# Side-chain swaps in a nanobody against a bacterial DNA polymerase beta domain

The target, a bacterial DNA polymerase beta domain protein region: MAVEQATIFKTPGADDPALAEIVRRLVEAYQPERIYLFGSVARGDAGAHSDYDLLVVVPDDAPLERRRSKLAYEALRGTGTAADVLVCTRSYFEDRRLLKASLPGTVQREGRLLHGA

The starting nanobody, numbered sequentially along its chain: DVQLVESGGGLVQPGGSLRLSCAASGRTFSRATMGWFRQAPGKEREFVVAIHRKDFREDAVSLEGRFTISRDNAKNTVYLQINSLRPEDTAVYYCASAGEFSFDSGGPESYFDYWGQGTLVTVSS

Predicted starting complex, target first:
């Protein structure tokens, strides 16, 4: 089950066109190192109107405007899909990924990688 | 357009506890990131804790969980519970708000748009 779920989210496409469009727009806006899905959709227990919870990981030297969640709000305008986008730097993620209650720690445990290089 | 007013500071004994409050005004409170910073005499202001959308909490790693942030959206109020107070915790504590926020290892102070005037906490030696 977990392997099949990870495969679906690693290659967003026809199976979830709304998520694929969200990822495409976020890649264009942020030029990120990674994008993760987390929260109820990633766990497979989302309701009919659940938001997508996304973490965008950017390089440490990304310019300030590409390190703020405001850019996501602008980039996703008009999609008609509710998405909660959080942004962190690579160092922030790596420094905290083993901390139980942190955002990176939560993503490390339950997240699904949607875009990665 | 957002106003933040801290309260609850004062003189406390080492090992004691204190709860600070930050009353917020404005319509962005429930979607805002709220945080606490502090500035000890002669030092730069430093990040303490933040609470984000969906109540994700972020702590300064060096504070070892002694500082707990919570939020009451019905009262538009953020709280900072400080436990096991030490003399080095003596500082002016500031509440801050960011309507849009990112997580950054370099300290997120530049992302916070609104600041309170601060409340002084003094831990006796």
């Amino acid at each position: 089950m977990a392997v099949e779920q990870a495969t679906i989210f690693k290659t967003p496409g026809a199976d979830d066109p709304a998520l694929a469009e969200i990822v495409r727009r976020l890649v264009e806006a942020y030029q990120p190192e990674r994008i993760y899905l987390f929260g109820s959709v990633a766990r497979g227990d989302a309701g009919a109107h659940s938001d997508y919870d996304l973490l965008v990981v950017v390089p440490d030297d990304a310019p300030l405007e590409r390190r703020r969640s405001k850019l996501a709000y602008e980039a996703l305008r008009g999609t008609g899909t509710a998405a909660d986008v959080l942004v962190c730097t690579r160092s922030y993620f790596e420094d905290r990924r083993l901390l139980k209650a942190s955002l990176p720690g939560t993503v490390q445990r339950e997240g699904r990688l949607l875009h990665g290089a | 357009d957002v106003q933040l007013v801290e309260s609850g500071g004062g003189l406390v004994q080492p090992g004691g506890s204190l709860r600070l409050s930050c009353a917020a005004s404005g319509r962005t409170f429930s979607r805002a990131t709220m945080g606490w910073f502090r500035q000890a005499p002669g030092k730069e202001r430093e990040f303490v804790v933040a609470i984000h959308r969906k109540d994700f909490r972020e702590d300064a790693v060096s504070l070892e969980g002694r500082f707990t942030i919570s939020r009451d959206n019905a009262k538009n109020t953020v709280y900072l519970q400080i436990n096991s107070l030490r003399p080095e915790d003596t500082a002016v504590y500031y509440c801050a708000s960011a309507g849009e926020f990112s997580f950054d290892s370099g300290g997120p102070e530049s992302y916070f748009d609104y600041w309170g005037q601060g409340t002084l906490v003094t831990v006796s030696s």

Every structure and binding outcome described here was predicted by computation, and none was measured.

## CDR3 near target Leu64, Arg67 and Arg68

The first trial made the swap Ser102Thr in the binder's CDR3. The serine had formed a hydrogen bond to the backbone of target Arg67 and rested against target Val87. Predicted binding to the target was preserved. Threonine kept the hydrogen bond and leaned on Arg67 itself, while binder Arg53 gained a hydrogen bond to the backbone of target Val85. Both small hydroxyl side chains apparently did the same job. The starting design remained the incumbent, the best design so far and the basis for the next trial.

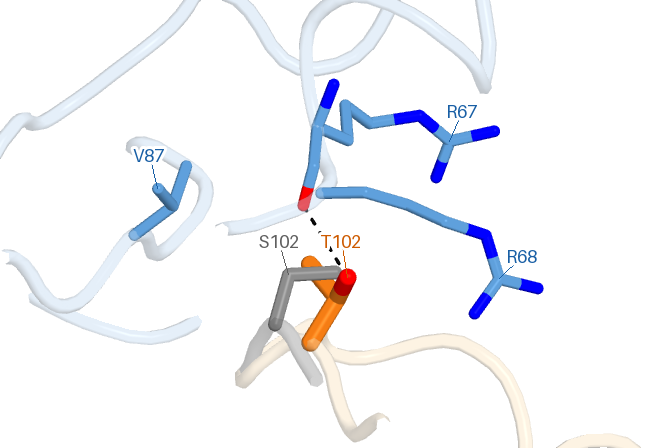
Ser102Thr, with the old side chain in gray, the new one in orange, and target Arg67, Arg68 and Val87 in blue. These views use one predicted model apiece and draw its polar contacts as dashes; some don't hold up in repeat predictions, and the text doesn't count them.

Trial 2 made the swap Tyr111Val, removing a CDR3 ring that lay against target Leu64 and Arg68. The substitution was neutral with respect to predicted affinity. Valine only grazed those residues, and binder Phe103 lost its contact with target Leu103. The tyrosine's packing seemed to contribute little in this pose, and the incumbent stayed.

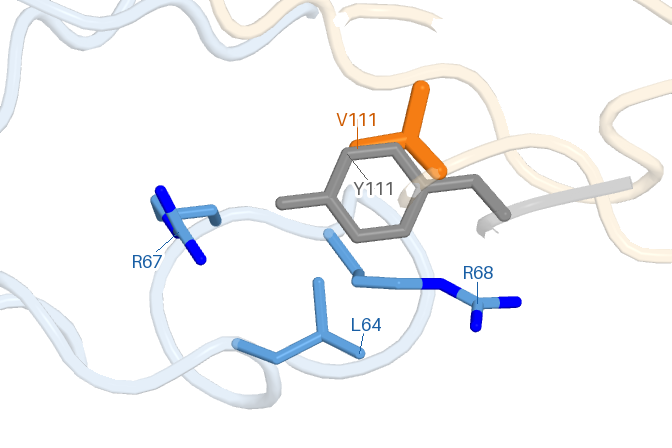
Tyr111Val beside target Leu64, Arg67 and Arg68.

## CDR2 and CDR3 around the target strand from Asp84 to Thr89

Trial 3 introduced Arg57Gly in CDR2, where the arginine had only brushed target Ala101 and Ser102. This binder was a weaker predicted hit than the incumbent and could not be placed reliably on the target. Such light contacts did not explain the loss, although glycine may have made the loop too flexible to hold its shape.

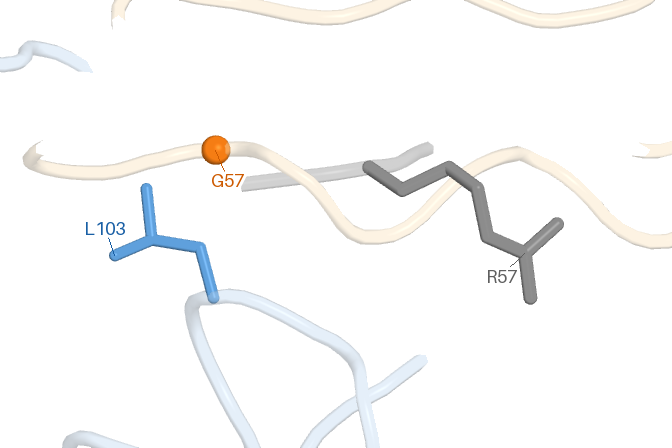
Arg57Gly, overlaid on the earlier design's pose, near target Leu103.

Trial 4 combined Glu58Asn in CDR2 with Phe101Leu in CDR3. The glutamate had lain against target Tyr92 and hydrogen-bonded to it, while the phenylalanine had bonded through its backbone to target Ser69. Here the pair lowered predicted binding, and the model gave no dependable pose. Asparagine is shorter than glutamate and might have fallen short of the tyrosine, but either swap could have been responsible.

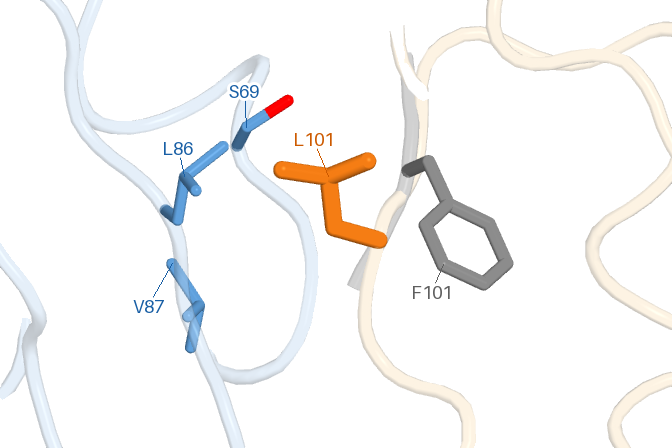
Phe101Leu, overlaid on the earlier design's pose, with target Ser69, Leu86 and Val87.

In trial 5, Arg53Tyr replaced a CDR2 residue that formed a salt bridge with target Asp84. The prediction was that the swap likely left complex formation unaffected, although the variant's placement was uncertain. Tyrosine cannot make that salt bridge, so the charge pair may have been dispensable at this stage. The swap was not carried forward.

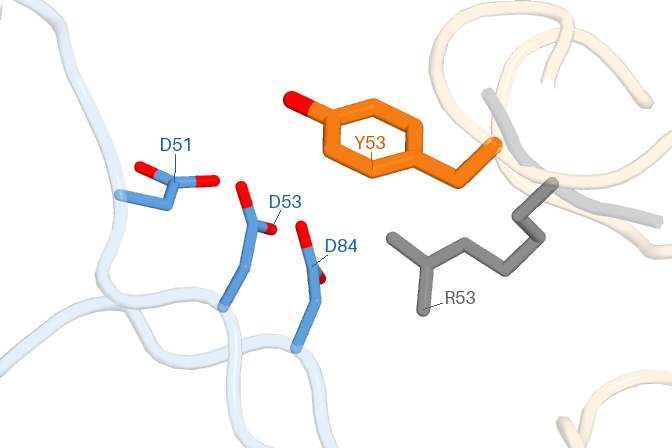
Arg53Tyr near target Asp51, Asp53 and Asp84.

Trial 6 paired Phe56Ser with Arg57Ile in CDR2. The phenylalanine had nestled against target Phe38, Leu103 and Thr106, and the arginine had skimmed target Ala101 and Ser102. Modelled binding was impaired, with no trustworthy pose to inspect. A small polar serine would probably cover that largely nonpolar patch poorly. However, binder Arg57 had already proved sensitive to replacement, so the loss could not be assigned to serine alone.

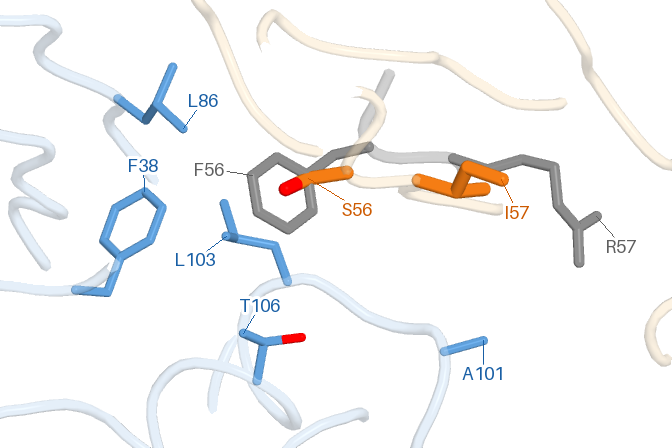
Phe56Ser and Arg57Ile with target Phe38, Leu86, Ala101, Leu103 and Thr106.

Trial 7 brought in Glu58Trp and Phe103Trp. Binder Glu58 had engaged target Tyr92. Binder Phe103 had sat among target Leu86, Cys88, Tyr92 and Leu103, with its backbone hydrogen-bonded to that of target Val87 and Thr89. The double substitution reduced predicted affinity and left the binding geometry unresolved. Either tryptophan may have been too bulky, especially as both positions bordered the same target tyrosine.

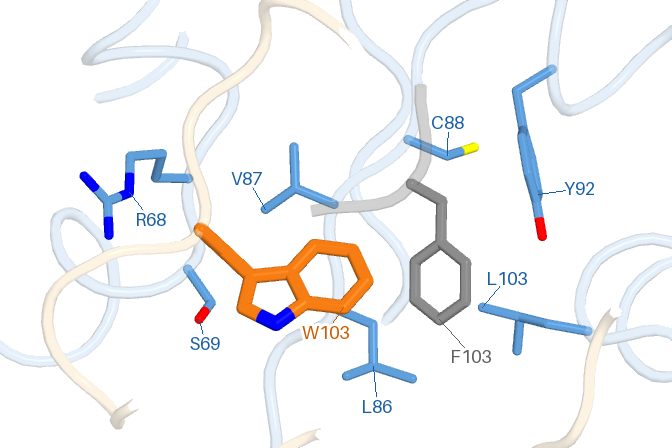
Phe103Trp, overlaid on the earlier design's pose, with target Leu86, Val87, Cys88, Tyr92 and Leu103.

Trial 8 joined Glu100Ile and Ser102Arg in CDR3. The glutamate had rested on target Lys70, and the serine had touched target Val87 and bonded to the backbone of target Arg67. The resulting binder was computed to be a weaker hit than the incumbent, and its position was unclear. Removing a negative charge and adding a positive one may have suited this basic stretch of the target poorly, though the two effects were not separated.

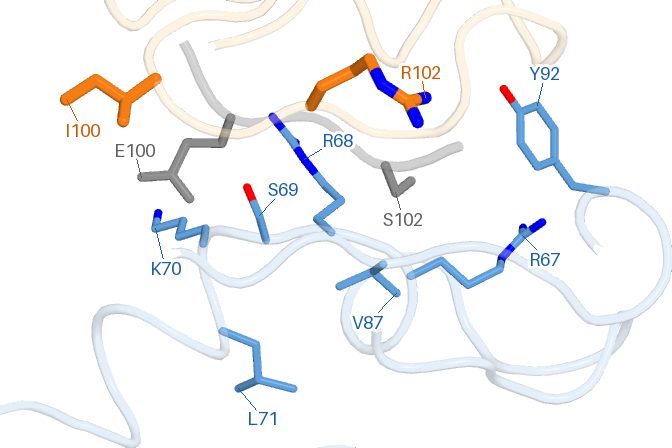
Ser102Arg and Glu100Ile, overlaid on the earlier design's pose, with target Arg67, Arg68, Lys70 and Val87.

Trial 9 made the single swap Phe101Ile, at the residue whose backbone bonded to target Ser69. Here the swap lowered computed binding, and no reliable pose emerged. Backbone contacts alone did not account for a side-chain preference. The ring may have supported the loop's shape, which would also fit the loss when leucine stood here in trial 4.

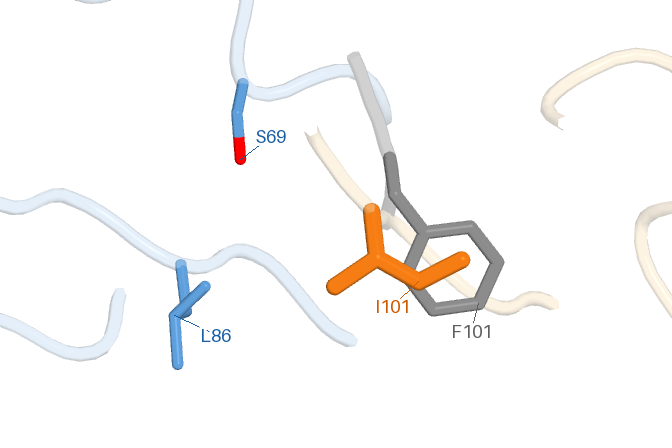
Phe101Ile beside target Ser69 and Leu86.

Trial 10 applied Phe103Leu to the binder residue seated among target Leu86, Cys88, Tyr92 and Leu103. According to the prediction, this likely disfavored complex formation. The variant could not be positioned with confidence. Leucine is hydrophobic but lacks a broad, flat ring, and together with trial 7 the result suggested that this pocket suited something of phenylalanine's size and shape. The starting design was still the incumbent.

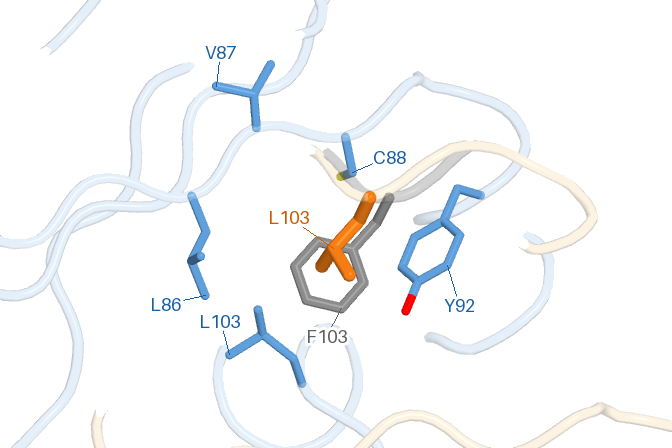
Phe103Leu among target Leu86, Val87, Cys88, Tyr92 and Leu103.

Trial 11 combined Asp104Phe and Tyr111Trp in CDR3. The aspartate had formed a salt bridge with target Arg67, and the tyrosine had lain against target Leu64 and Arg68. Predicted binding to the target was improved, and this variant became the incumbent.

The pose shifted. Binder Phe104 took over the place of Phe103, contacting target Leu86, Cys88 and Tyr92 and pairing its backbone with target Val87 and Thr89. Binder Trp111 lay against target Tyr92 and Arg96. Binder Asp59 gained packing and a backbone hydrogen bond with target Ala101, and binder Phe101 met target Lys70. In exchange, binder Phe56 left target Leu103, binder Ser102 lost its bond to target Arg67, and binder Phe103 gave up its backbone pairing with target Val87.

In effect, CDR3 had slid along the target strand by one residue. The gain plausibly came from keeping a phenylalanine in the pocket while adding contacts around it, but neither swap could be credited alone.

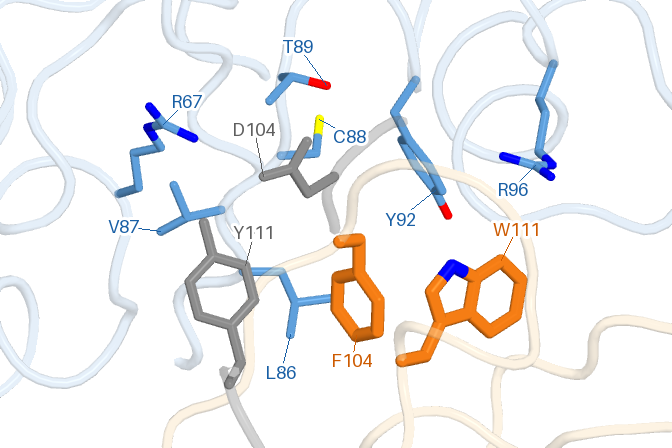
Asp104Phe and Tyr111Trp with target Arg67, Leu86, Val87, Cys88, Thr89, Tyr92 and Arg96.

## CDR2 between target Phe38 and Arg96

Trial 12 made the swap Phe56Leu. In the shifted pose, the phenylalanine had lain against target Phe38, Gly39 and Asp53. The substitution enhanced predicted affinity and was carried into the incumbent. Leucine settled against target Phe38, Leu103 and Thr106, the patch this position had occupied at the start. Binder Arg31 gained contact with target Asp84, and binder Arg53 formed a salt bridge with target Asp53. The smaller side chain probably fitted the nonpolar patch better in the new pose and left the aspartate accessible to a charged partner.

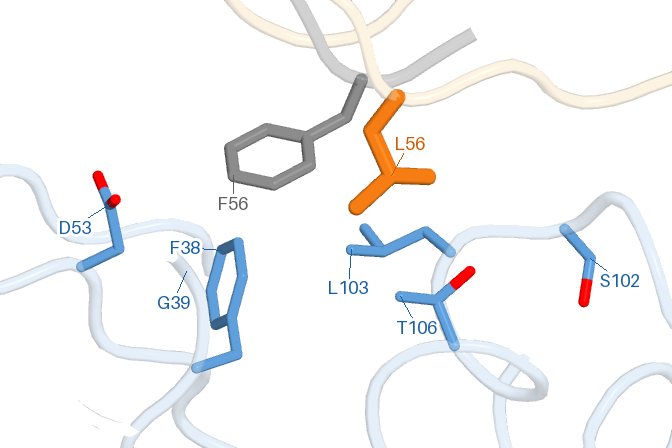
Phe56Leu with target Phe38, Gly39, Asp53, Leu103 and Thr106.

Trial 13 introduced Glu58Trp on its own. By now the glutamate formed a salt bridge with target Arg96, hydrogen-bonded to target Tyr92 and the backbone of target Leu103, and pressed against target Arg96 and Ser102. This binder was a far weaker predicted hit than the incumbent, with no settled placement. Tryptophan could probably neither fit the site nor replace a carboxylate that accepted hydrogen bonds and balanced a positive charge.

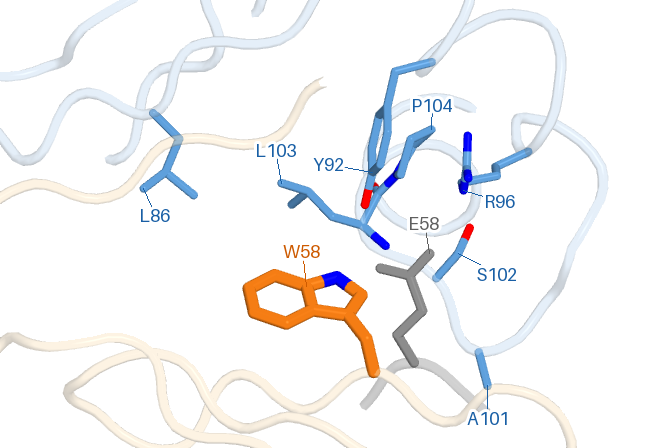
Glu58Trp with target Tyr92, Arg96, Ser102 and Leu103.

Trial 14 paired Arg31His in CDR1 with Leu56Tyr. The arginine had made a salt bridge with target Asp84, and the leucine had covered target Phe38, Leu103 and Thr106. Here the swaps lowered modelled binding. Histidine made no consistent contact with the target. Tyrosine lay against target Phe38, Gly39 and Asp53 and hydrogen-bonded to that aspartate, which lost its salt bridge with binder Arg53. The new hydrogen bond apparently did not make up for the lost charge pairs, although each swap's share was unknown.

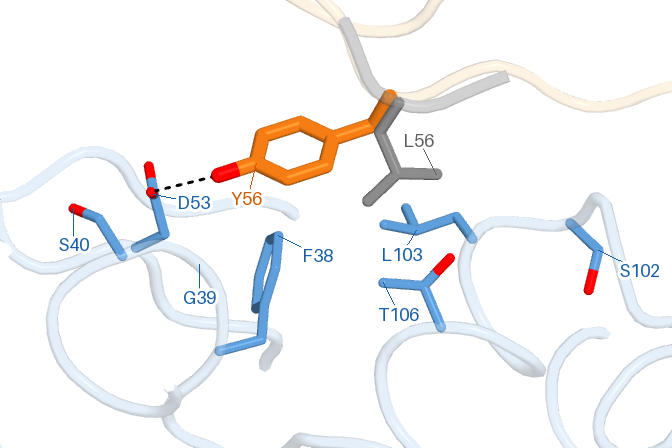
Leu56Tyr with target Phe38, Gly39, Asp53, Leu103 and Thr106.

Trial 15 combined Leu56Phe with Glu100Met. The leucine had occupied the patch around target Phe38, while the glutamate had made only glancing contact with target Ser69. The pair was predicted to disfavor complex formation strongly. Phenylalanine touched target Phe38, Gly39 and Thr106 but not Leu103, and methionine scarcely reached target Ser69 and Tyr73. Binder Glu58 lost its bond to the backbone of target Leu103, and binder Trp111 parted from target Arg96. Trial 12 had already favored leucine over phenylalanine, so the reversal probably explained some of the loss, and methionine may have added to it.

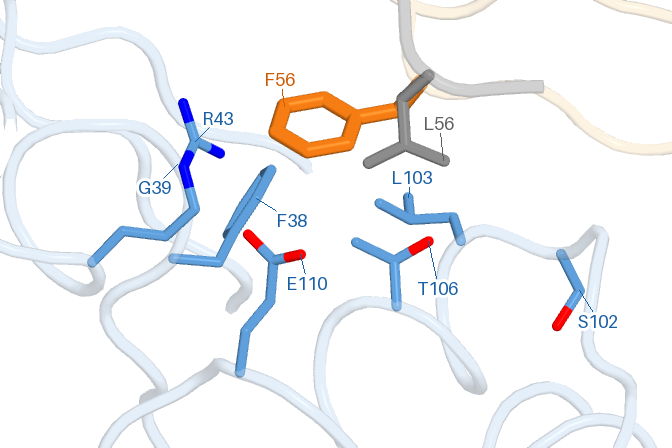
Leu56Phe with target Phe38, Gly39, Leu103 and Thr106.

Trial 16 made the swap Glu58Gln, at the residue linking target Tyr92, Arg96 and the Leu103 backbone. Predicted binding was severely impaired, and the pose became uncertain. Glutamine has nearly the size and shape of glutamate but no charge. The result therefore pointed to the carboxylate itself, and suggested that bulk was not tryptophan's only drawback here.

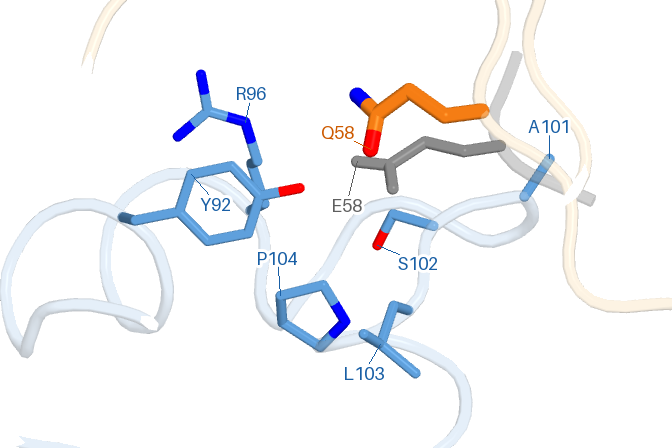
Glu58Gln with target Tyr92, Arg96, Ser102 and Leu103.

## CDR3 on either side of target Val87

Trial 17 applied Phe104Val. The ring had filled the pocket of target Leu86, Cys88, Tyr92 and Leu103, with the backbone paired to target Val87 and Thr89. The substitution greatly reduced predicted affinity. Valine kept only the backbone bond to target Val87 and contact with target Tyr92. Packing was also lost between binder Arg31 and target Asp84, binder Glu58 and target Arg96, and binder Phe103 and target Val87. A new salt bridge from binder Lys54 to target Asp53 did not compensate. Valine probably underfilled the pocket and loosened the wider interface.

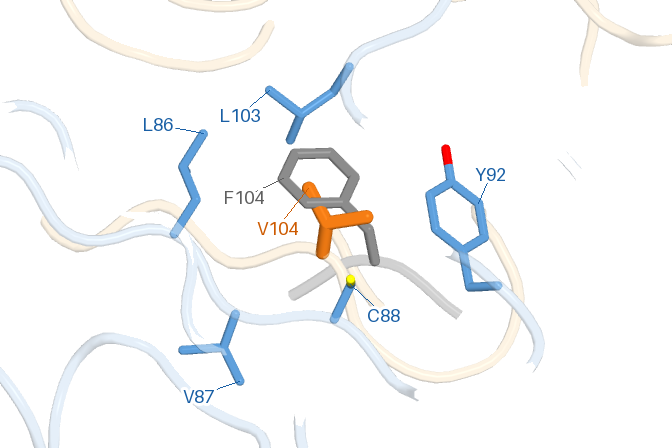
Phe104Val among target Leu86, Val87, Cys88, Tyr92 and Leu103.

Trial 18 made the swap Phe103Tyr. In the incumbent, this ring lay against target Val58, Arg67, Val87, Cys88 and Thr89. The binder with tyrosine was a far stronger predicted hit and became the new incumbent. Its ring contacted target Leu64, Arg67 and Thr89, and the residue hydrogen-bonded to that arginine. Binder Glu58 gained packing against target Tyr92, and binder Glu100 gained packing and a backbone bond with target Lys70. Contacts from binder Val61, Phe101 and Ser105 to target Leu99, Lys70 and Thr89, respectively, were lost. Having left the hydrophobic pocket in trial 11, this position faced a more polar site, which probably rewarded a ring bearing a hydroxyl.

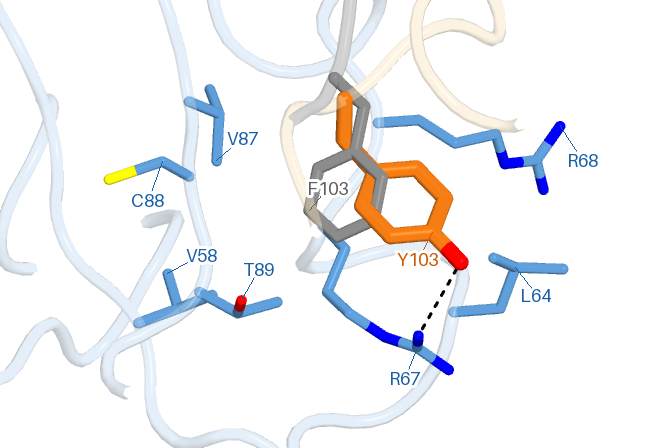
Phe103Tyr with target Val58, Leu64, Arg67, Val87 and Thr89.

## The interface as a whole

The best design overall carried Phe56Leu, Phe103Tyr, Asp104Phe and Tyr111Trp. It was predicted to bind far better than the starting nanobody, and its interface was modelled with confidence.

Its sequence: DVQLVESGGGLVQPGGSLRLSCAASGRTFSRATMGWFRQAPGKEREFVVAIHRKDLREDAVSLEGRFTISRDNAKNTVYLQINSLRPEDTAVYYCASAGEFSYFSGGPESWFDYWGQGTLVTVSS

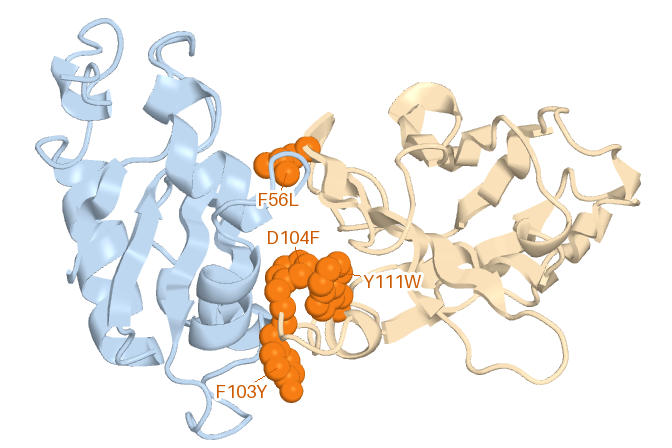
The whole final complex, with the target in pale blue, the binder in pale orange, and side chains that differ from the start as orange spheres.

The predictions favored a CDR3 paired backbone to backbone with target Val87 and Thr89. Binder position 104 called for phenylalanine in the pocket of target Leu86, Cys88 and Tyr92, and position 103 for tyrosine beside target Arg67. Binder Trp111 covered target Tyr92 and Arg96, although its own contribution was never isolated. In CDR2, they favored a negatively charged glutamate at 58, facing those same two residues, and a medium-sized nonpolar leucine at 56, against target Leu103 and Thr106. Binder Arg31 and Arg53 complemented target Asp53 and Asp84, with less direct evidence that they were needed.

The changes to avoid, by these predictions, were a smaller aliphatic side chain in the phenylalanine pocket, loss of the charge at binder position 58, and an aromatic ring at 56 once the pose had shifted. Glycine at 57 and isoleucine at 101 were also disfavored in the starting design, so even binder side chains with little target contact could not be assumed free to change.